# Editing an antibody against an HMA domain

The target is an HMA domain-containing protein from Pseudomonadota: MQRYKIEDMTCGHCASTVERAIRGVDPTAAIKVDLGTKEVSVETATNRAAIAEALDAAGYKSLPL

The starting antibody Fv, its heavy (H:) and light (L:) chains each numbered sequentially: VH: EVQLVQSGAEVKKPGASVKVSCKASGYIFTSSIFHWVRQAPGQGLEWIGGILYGYRLKFYRRKFQGRVTMTADTSTSTVYMELSSLRSEDTAVYYCAREDDDIDYALAYWGQGTLVTVSS VL: DVQVTQSPSSLSASVGDRVTITCRSSQSLTDSYGQKRLSWYLHKPGKAPQLLIYEISNRASGVPDRFSGSGSGTDFTLTISSLQPEDFATYYCQQGDSSLFTFGQGTKVEIK

Folding the sequences together gives this model.
Amino acid sequence: MQRYKIEDMTCGHCASTVERAIRGVDPTAAIKVDLGTKEVSVETATNRAAIAEALDAAGYKSLPL
Amino acid sequence: EVQLVQSGAEVKKPGASVKVSCKASGYIFTSSIFHWVRQAPGQGLEWIGGILYGYRLKFYRRKFQGRVTMTADTSTSTVYMELSSLRSEDTAVYYCAREDDDIDYALAYWGQGTLVTVSS
Amino acid sequence: DVQVTQSPSSLSASVGDRVTITCRSSQSLTDSYGQKRLSWYLHKPGKAPQLLIYEISNRASGVPDRFSGSGSGTDFTLTISSLQPEDFATYYCQQGDSSLFTFGQGTKVEIK
């Protein structure tokens, strides 16, 4: 379980874009988004660097938790 | 009002490349998502891929991975699709499309289409 | 990849008929967040495709009330309650699972 804080994830479309970026790297990832805390939880075998780079490519800086 | 206007028809030889443009009018967010869809003669619609307008995120159907490049020029409100190593089965009408900013995963706006003919 | 399969591939009908087109996906298109990733399009020769229905059952702006969508899980239906002359077209379902879109094979509706 990987967790990330994404300060700029403020709306449903933002959450959708974050989800698409992560699934672009791992299509089978289980993803949970909490817009209230601006956190995403990812069940994936993909390393943290690849997930963080995908989020950055979508315009979202992330902080591993 | 969102309008998508595409570049004109192209005739290419096998092995060449084609680059189709799609100029958007109306308001565009950097978070807007554009897609390319084609229809070969007698065939259905085939999704090629998409691009997040203001960023680097791109999605290509695996069949096209390595042959397709999608780019955006935000200064001219234009997205592009380049398809390389053309074959006769790439003959199709190519559409750009855009998701509505409030409705994810549906193609609300469509360009007029660009006929690309690949013949020897 | 999530695949969607339409049926029938074509049909002939008269003005005023009720027309039903089905779409079946290889995976559920409603996730635990309630997102509904199925849309329907109308496509006429020489014109761009037109979005008719999004999120299974919502009509797009300007789409007449005779068009309705329904379904859940893996089975979906587009219904035209009273076919009009302008409804002669090919109809497509489309799934939008994550970053991958897939269209059905299309259903050509012909006027008798």
């Amino acid at each position: 379980m990987q967790r990330y804080k994404i300060e700029d994830m403020t709306c449903g479309h933002c959450a959708s874009t974050v989800e698409r970026a992560i699934r672009g790297v791992d299509p089978t990832a289980a993803i949970k988004v909490d817009l209230g805390t601006k956190e995403v939880s990812v069940e994936t075998a993909t390393n943290r660097a690849a997930i963080a780079e995908a989020l950055d490519a979508a315009g979202y800086k992330s902080l591993p938790l | 009002e969102v309008q998508l206007v595409q570049s004109g028809a192209e005739v290419k030889k096998p092995g060449a490349s084609v680059k189709v443009s799609c100029k958007a009018s109306g308001y565009i967010f950097t978070s807007s998502i554009f897609h390319w869809v084609r229809q070969a003669p007698g065939q259905g619609l085939e999704w090629i891929g998409g691009i997040l307008y203001g960023y680097r995120l791109k999605f290509y159907r695996r069949k096209f991975q390595g042959r397709v490049t999608m780019t955006a020029d935000t200064s001219t409100s234009t997205v592009y699709m380049e398809l390389s190593s053309l074959r006769s089965e790439d003959t199709a009408v190519y559409y750009c499309a855009r998701e509505d900013d409030d409705i994810d995963y549906a193609l609300a706006y469509w360009g007029q289409g660009t006929l690309v003919t690949v013949s020897s | 990849d999530v695949q969607v399969t339409q049926s029938p591939s074509s049909l002939s009908a008269s003005v005023g008929d009720r027309v039903t087109i089905t779409c079946r996906s290889s995976q559920s298109l409603t996730d635990s967040y309630g997102q509904k990733r199925l849309s329907w399009y109308l496509h006429k020769p020489g014109k761009a495709p037109q979005l008719l229905i999004y999120e299974i059952s919502n009509r797009a702006s300007g789409v007449p009330d005779r068009f309705s969508g329904s379904g859940s899980g893996t089975d979906f239906t587009l219904t035209i309650s009273s076919l009009q002359p302008e409804d002669f077209a090919t109809y497509y379902c489309q799934q939008g699972d994550s970053s991958l879109f897939t269209f059905g094979q299309g259903t050509k509706v012909e006027i008798k």

Nothing here is measured: all structures and effects on binding are computational predictions.

## CDR-H2 and its neighbours

What does H:Leu57Phe do? The leucine rests against target Ala21 and Ala58, and its backbone hydrogen-bonds to that of target Ala57.

Result: The edit is predicted to be very harmful. The ring touches target Ala21, Ala54 and Ala57, but the backbone bond disappears, and neighbouring H:Arg56 loses its own backbone bond and both salt bridges. In this setting, the larger side chain probably displaces the loop.

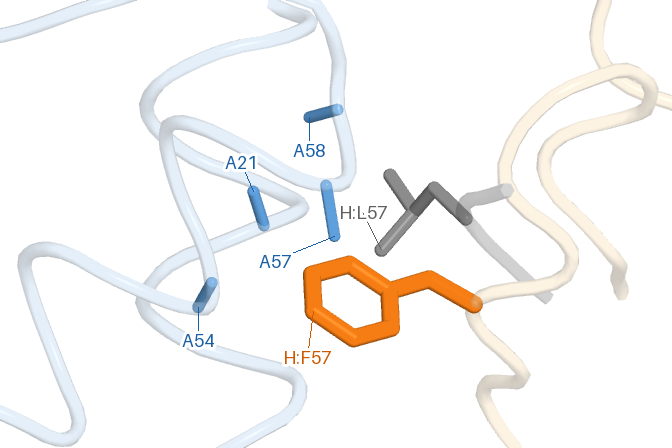
H:Leu57Phe, with the old side chain gray, the new one orange, and target Ala21, Ala54, Ala57 and Ala58 blue. Only one of the repeated predictions is pictured each time, with dashes for its possible hydrogen bonds; the text counts only contacts that most of the models share.

How does H:Arg56Lys fare? The arginine forms salt bridges with target Glu53 and Asp56, and meets target Ala57 through packing and a backbone hydrogen bond.

Result: Although it keeps the charge, this edit is predicted to be harmful. Lysine finds no lasting contact, suggesting that arginine's reach and forked tip matter.

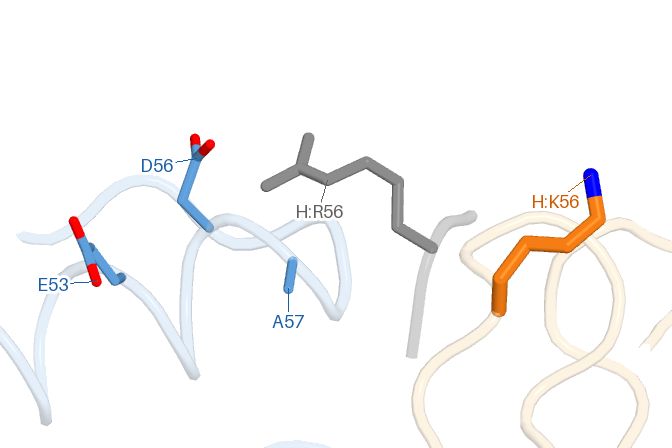
H:Arg56Lys beside target Glu53, Asp56 and Ala57.

What about H:Leu57Phe/L:Ser98Glu? This replaces both the leucine beside target Ala21 and Ala58 and a serine that touches and hydrogen-bonds to target Arg23.

Result: The pair is predicted to be very harmful. The antibody cannot be placed reliably on the target, so there are no contacts to explain the loss or reveal the glutamate's part in it.

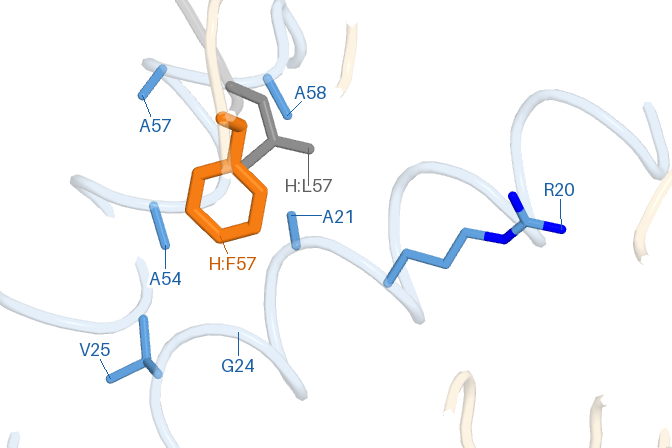
H:Leu57Phe among target residues including Arg20, Ala21, Ala57 and Ala58.

## Around target His13, Arg20 and Ala58

What happens with H:Tyr105Thr, which exchanges a CDR-H3 ring lying against target Arg20 for a short polar side chain?

Result: This edit is predicted to be very harmful, and the binding arrangement becomes uncertain. Aromatic rings pair well with arginine's flat, charged end, and threonine may be too small to substitute.

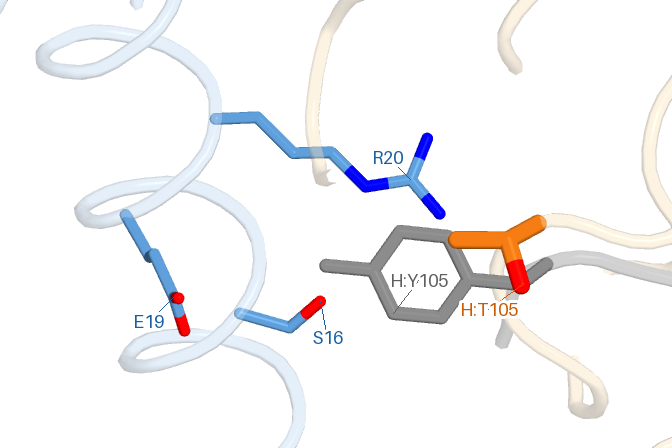
H:Tyr105Thr near target Ser16, Glu19 and Arg20.

How does the interface respond to H:Ser31Phe/H:Leu52His? The serine's backbone hydrogen-bonds to target His13, while the leucine touches target Ala58.

Result: Together the edits are predicted to be very harmful. No dependable arrangement emerges, so neither the added bulk nor the added polarity can be singled out.

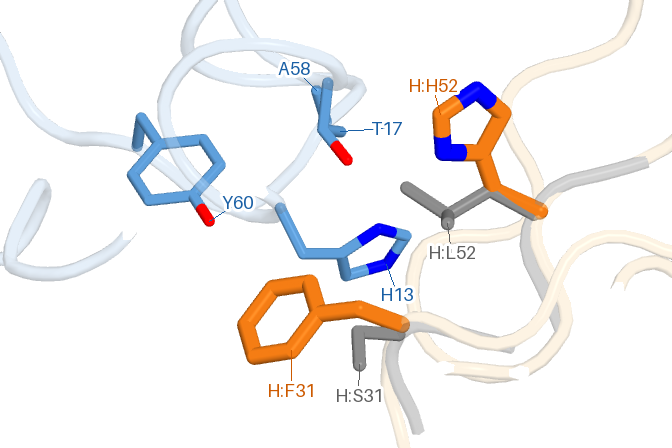
H:Ser31Phe/H:Leu52His laid onto the earlier pose, with target His13, Thr17, Ala58 and Tyr60.

What follows from H:Leu52Asn/H:Leu57Phe/L:Ser99Asp? Both leucines touch target Ala58, and the serine only grazes target Arg20 and Gly24.

Result: The variant is predicted to be harmful. L:Asp99 gains a salt bridge to target Arg20, and H:Phe57 lies against target Arg20 and Ala21. However, H:Asn52 has no stable contact and H:Arg56 loses both salt bridges, which may outweigh those gains.

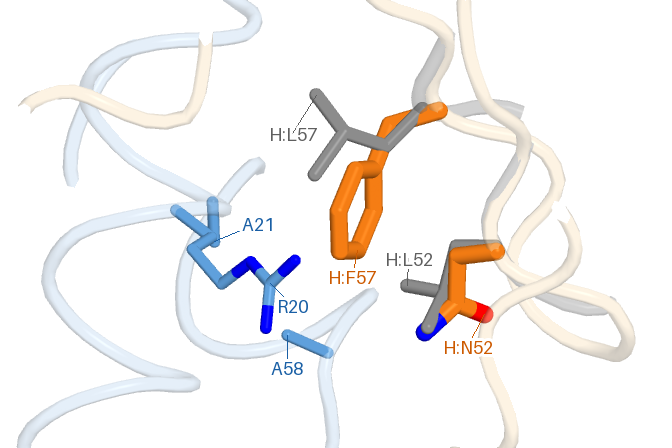
H:Leu52Asn/H:Leu57Phe near target Arg20, Ala21 and Ala58, with the old binder laid onto the new pose.

Where does H:Ser31His/H:Tyr105Asp/L:Ser99Tyr lead? The old residues provide, respectively, a backbone bond to target His13, packing against target Arg20, and a faint touch on target Arg20 and Gly24.

Result: This combination is predicted to be harmful, despite new contacts. H:Ser31's backbone bond survives in the histidine, which also reaches target Thr17, Ala58 and Tyr60, and L:Tyr99 meets target Arg23, Gly24 and Pro27. H:Asp105 forms a salt bridge with target Arg20, but H:Asp104 loses its own. The variant may simply trade one bridge for another while giving up a useful ring.

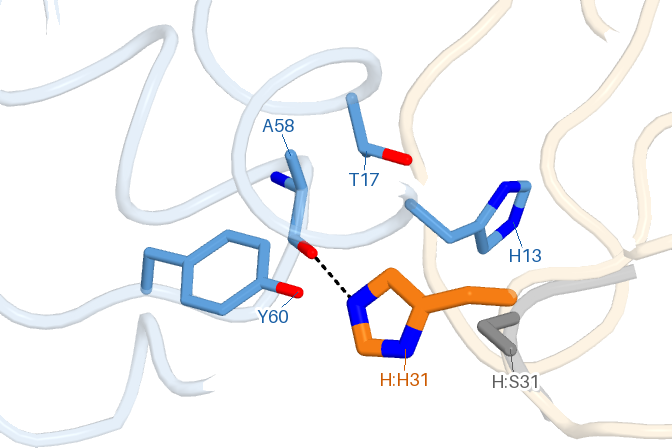
H:Ser31His with target His13, Thr17, Ala58 and Tyr60.

What does H:Leu52Asn do alone, putting a polar amide where leucine meets target Ala58?

Result: It is predicted to be harmful. The asparagine makes no persistent contact, and H:Arg56 loses its salt bridges and backbone bond. Leucine's nonpolar contact with the alanine plausibly helps hold the whole loop in position.

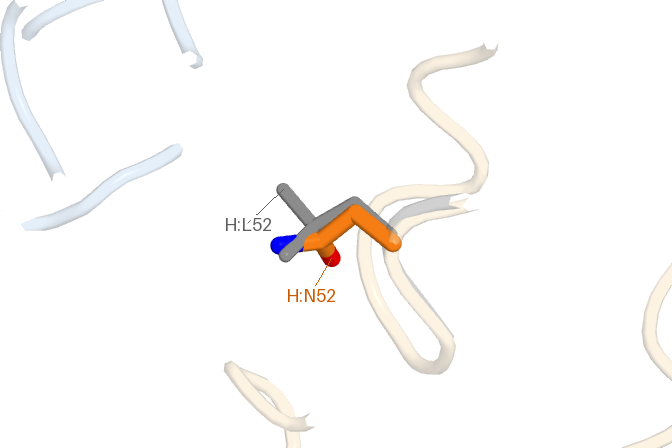
H:Leu52Asn, with the old binder laid onto the new pose and no target residue close enough to draw.

## The salt bridges and their surroundings

How does H:Ser31Leu/H:Tyr55Thr/H:Glu99Arg turn out? The serine's backbone bonds to target His13, the tyrosine covers target Ala58 and Gly59, and the glutamate forms a salt bridge with target Arg20.

Result: The three edits are predicted to be very harmful, leaving no trustworthy model of the complex. Repulsion between H:Arg99 and target Arg20 is a reasonable suspect, though this variant does not isolate it.

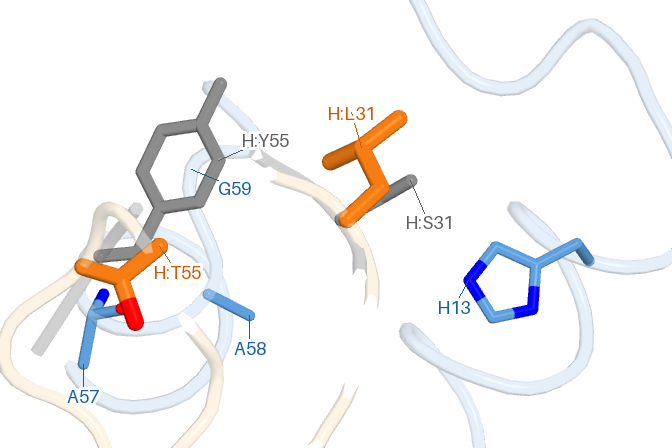
H:Ser31Leu/H:Tyr55Thr laid onto the earlier pose, with target His13, Ala57, Ala58 and Gly59.

What if H:Arg56Leu puts a nonpolar side chain in place of the partner of target Glu53 and Asp56?

Result: Leucine here is predicted to be harmful. It cannot form salt bridges and only brushes target Ala57. H:Leu57 also loses its backbone bond, and H:Asp104 its bridge to target Arg20. Taken with the lysine variant, this suggests that arginine anchors the loop.

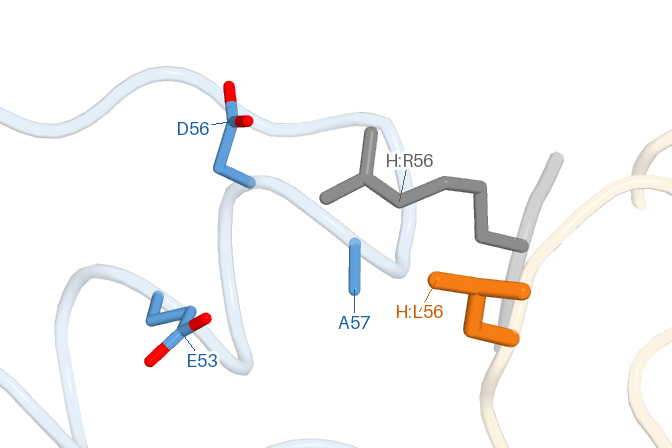
H:Arg56Leu beside target Glu53, Asp56 and Ala57.

What comes of H:Glu99Gln/L:Ser98Glu? One edit neutralizes an acid paired with target Arg20, and the other puts an acid where serine hydrogen-bonds to target Arg23.

Result: Moving the charge this way is predicted to be very harmful. The complex is too uncertain for contacts to be read. The missing partner for target Arg20 may matter, but neither edit is tested alone.

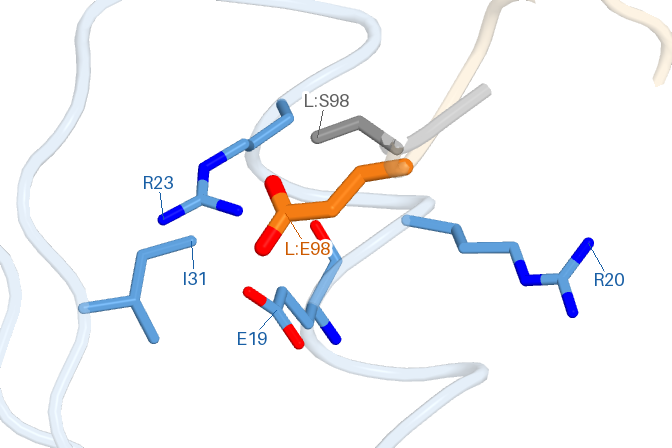
L:Ser98Glu laid onto the earlier pose, with target Glu19, Arg20, Arg23 and Ile31.

## The helix face around target Arg20

What is the effect of H:Ile33Phe/H:Leu57Phe/L:Ser99Leu? The isoleucine touches target Arg20, the leucine sits on target Ala21 and Ala58, and the serine scarcely reaches target Arg20 and Gly24.

Result: This variant is predicted to be helpful, and all three edits enter the best design so far. H:Phe33 spans target His13, Thr17 and Arg20, while L:Leu99 lies against target Arg20 and Arg23. H:Phe57 contacts target Arg20, Ala21 and Ala58, this time keeping its backbone bond, though H:Phe59 loses touch with target Arg20. Arginine has a long hydrocarbon stem as well as a charge, so fuller nonpolar packing around it may explain the gain.

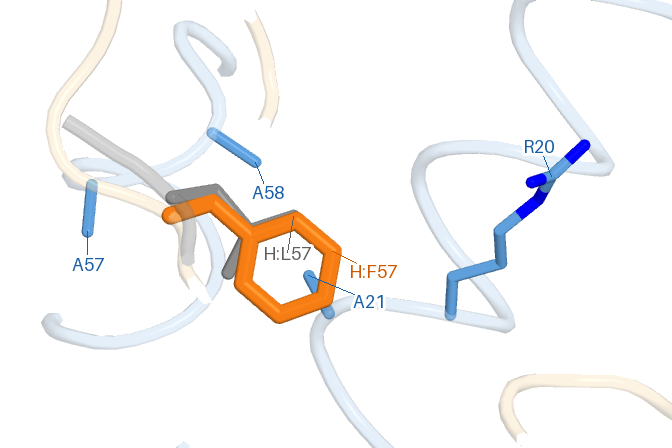
H:Leu57Phe with target Arg20, Ala21, Ala57 and Ala58.

What happens when H:Phe57Leu reverses one of those edits, removing the ring from target Arg20, Ala21 and Ala58?

Result: The reversal is predicted to be harmless, with no clear benefit either, so H:Phe57 stays. Leucine keeps the alanine contacts and the backbone bond, and H:Phe59 returns to target Arg20. The preceding gain therefore seems to come from H:Ile33Phe, L:Ser99Leu or both, and tolerance of H:Phe57 appears to depend on its surroundings.

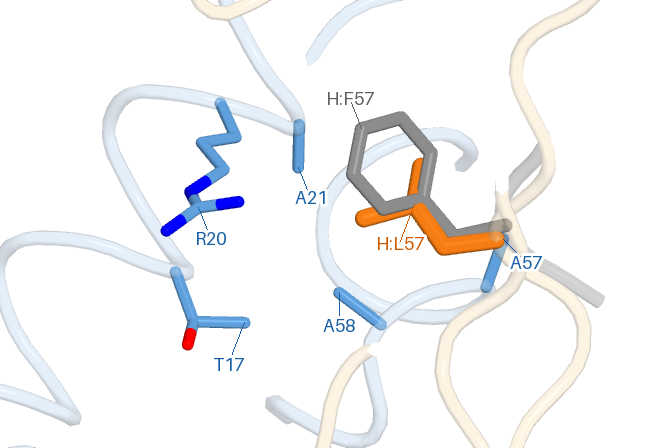
H:Phe57Leu with target Thr17, Arg20, Ala21, Ala57 and Ala58.

How does H:Arg56Leu/H:Tyr105Asp/L:Leu99Val compare with the best design so far? The arginine bridges to target Glu53 and Asp56, the tyrosine now touches target Ser16 and Arg20, and the leucine meets target Arg20 and Arg23.

Result: The set is predicted to be very harmful. L:Val99 keeps the same partners and H:Asp105 pairs with target Arg20, but H:Leu56 has no lasting contact, and H:Phe33 leaves target His13 and Thr17. Losing the arginine probably contributes, given its earlier effect alone.

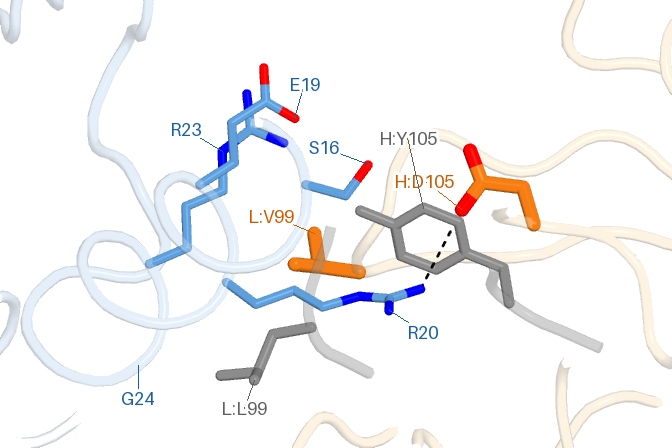
H:Tyr105Asp/L:Leu99Val near target Ser16, Glu19, Arg20, Arg23 and Gly24.

## Loop positions beside the contact surface

Does H:Tyr53Phe change anything? It removes a hydroxyl from a CDR-H2 residue with no consistent target contact.

Result: The edit is predicted to be helpful and is carried forward. Phenylalanine does not engage the target either, so contacts do not explain the gain. An effect on loop shape is possible.

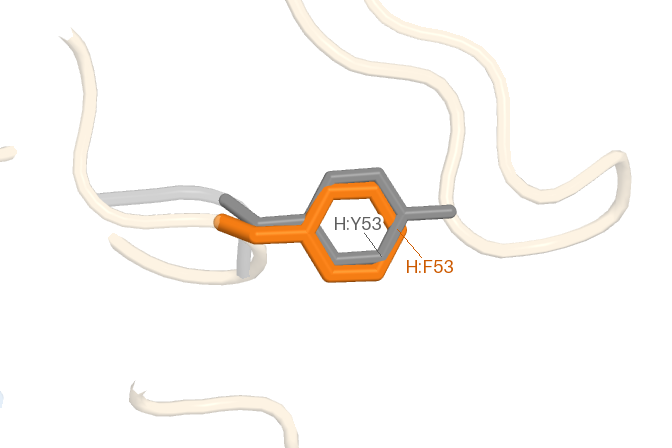
H:Tyr53Phe, with no target residue close enough to draw.

And what of H:Phe29Ser/L:Lys36Ser, which shortens residues in CDR-H1 and CDR-L1 that have no regular contact with the target?

Result: Predicted to be helpful, both edits join the best design so far. Neither serine settles against the target. Elsewhere, L:Asp31 is no longer close to the like charge of target Glu19, and L:Tyr33 loses a contact with target Ala15. Reduced repulsion might contribute, but neither edit can be credited separately.

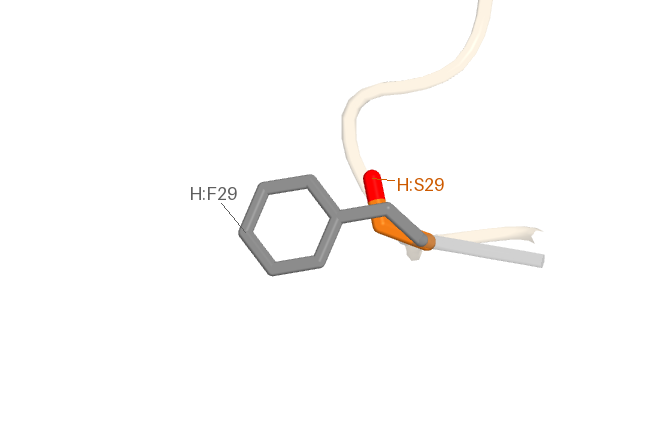
H:Phe29Ser, with no target residue near enough to show.

## The whole interface

The best design overall carries H:Phe29Ser/H:Ile33Phe/H:Tyr53Phe/H:Leu57Phe/L:Lys36Ser/L:Ser99Leu. Relative to the start, these edits together are predicted to be very helpful, and the interface is modelled with confidence.

Its sequence: VH: EVQLVQSGAEVKKPGASVKVSCKASGYISTSSFFHWVRQAPGQGLEWIGGILFGYRFKFYRRKFQGRVTMTADTSTSTVYMELSSLRSEDTAVYYCAREDDDIDYALAYWGQGTLVTVSS VL: DVQVTQSPSSLSASVGDRVTITCRSSQSLTDSYGQSRLSWYLHKPGKAPQLLIYEISNRASGVPDRFSGSGSGTDFTLTISSLQPEDFATYYCQQGDSLLFTFGQGTKVEIK

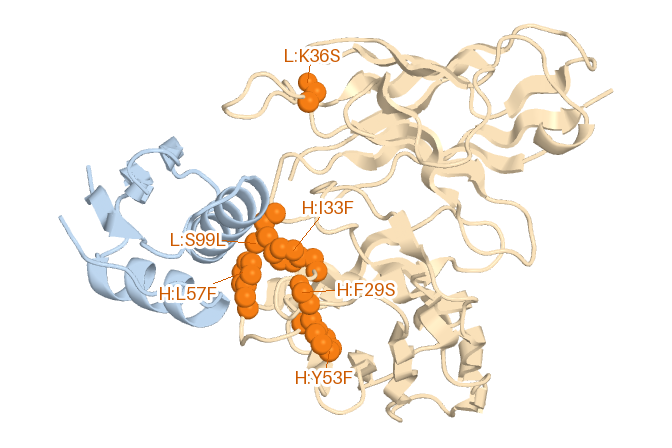
The final complex, with the target pale blue, the binder pale orange and side chains that differ from the start as orange spheres.

The predictions favor a binder that surrounds target Arg20 with both charge and packing. Acids at H:Glu99 and H:Asp104 supply salt bridges, while aromatic H:Phe33 and H:Tyr105 and nonpolar L:Leu99 enclose the side chain. Along the same helix, H:Asp104 and the backbones of H:Ser31 and H:Asp101 hydrogen-bond to target His13, and L:Arg37 pairs with target Glu19.

On the other helix, they favor H:Arg56 opposite target Glu53 and Asp56, with hydrophobic packing from H:Leu52 and H:Tyr55 on target Ala58. Either H:Leu57 or H:Phe57 suits the site, provided the loop keeps its backbone bonds to target Ala57. Loop positions that do not touch the target can also bring predicted gains.

The predictions argue against replacing H:Arg56, even with lysine, making H:Leu52 polar, or trading H:Tyr105 for a small side chain. Removing the acid at H:Glu99 and adding one at L:Ser98 also look unfavorable, though both are seen only in combinations. In these variants, new contacts do not make up for losing the established salt bridges.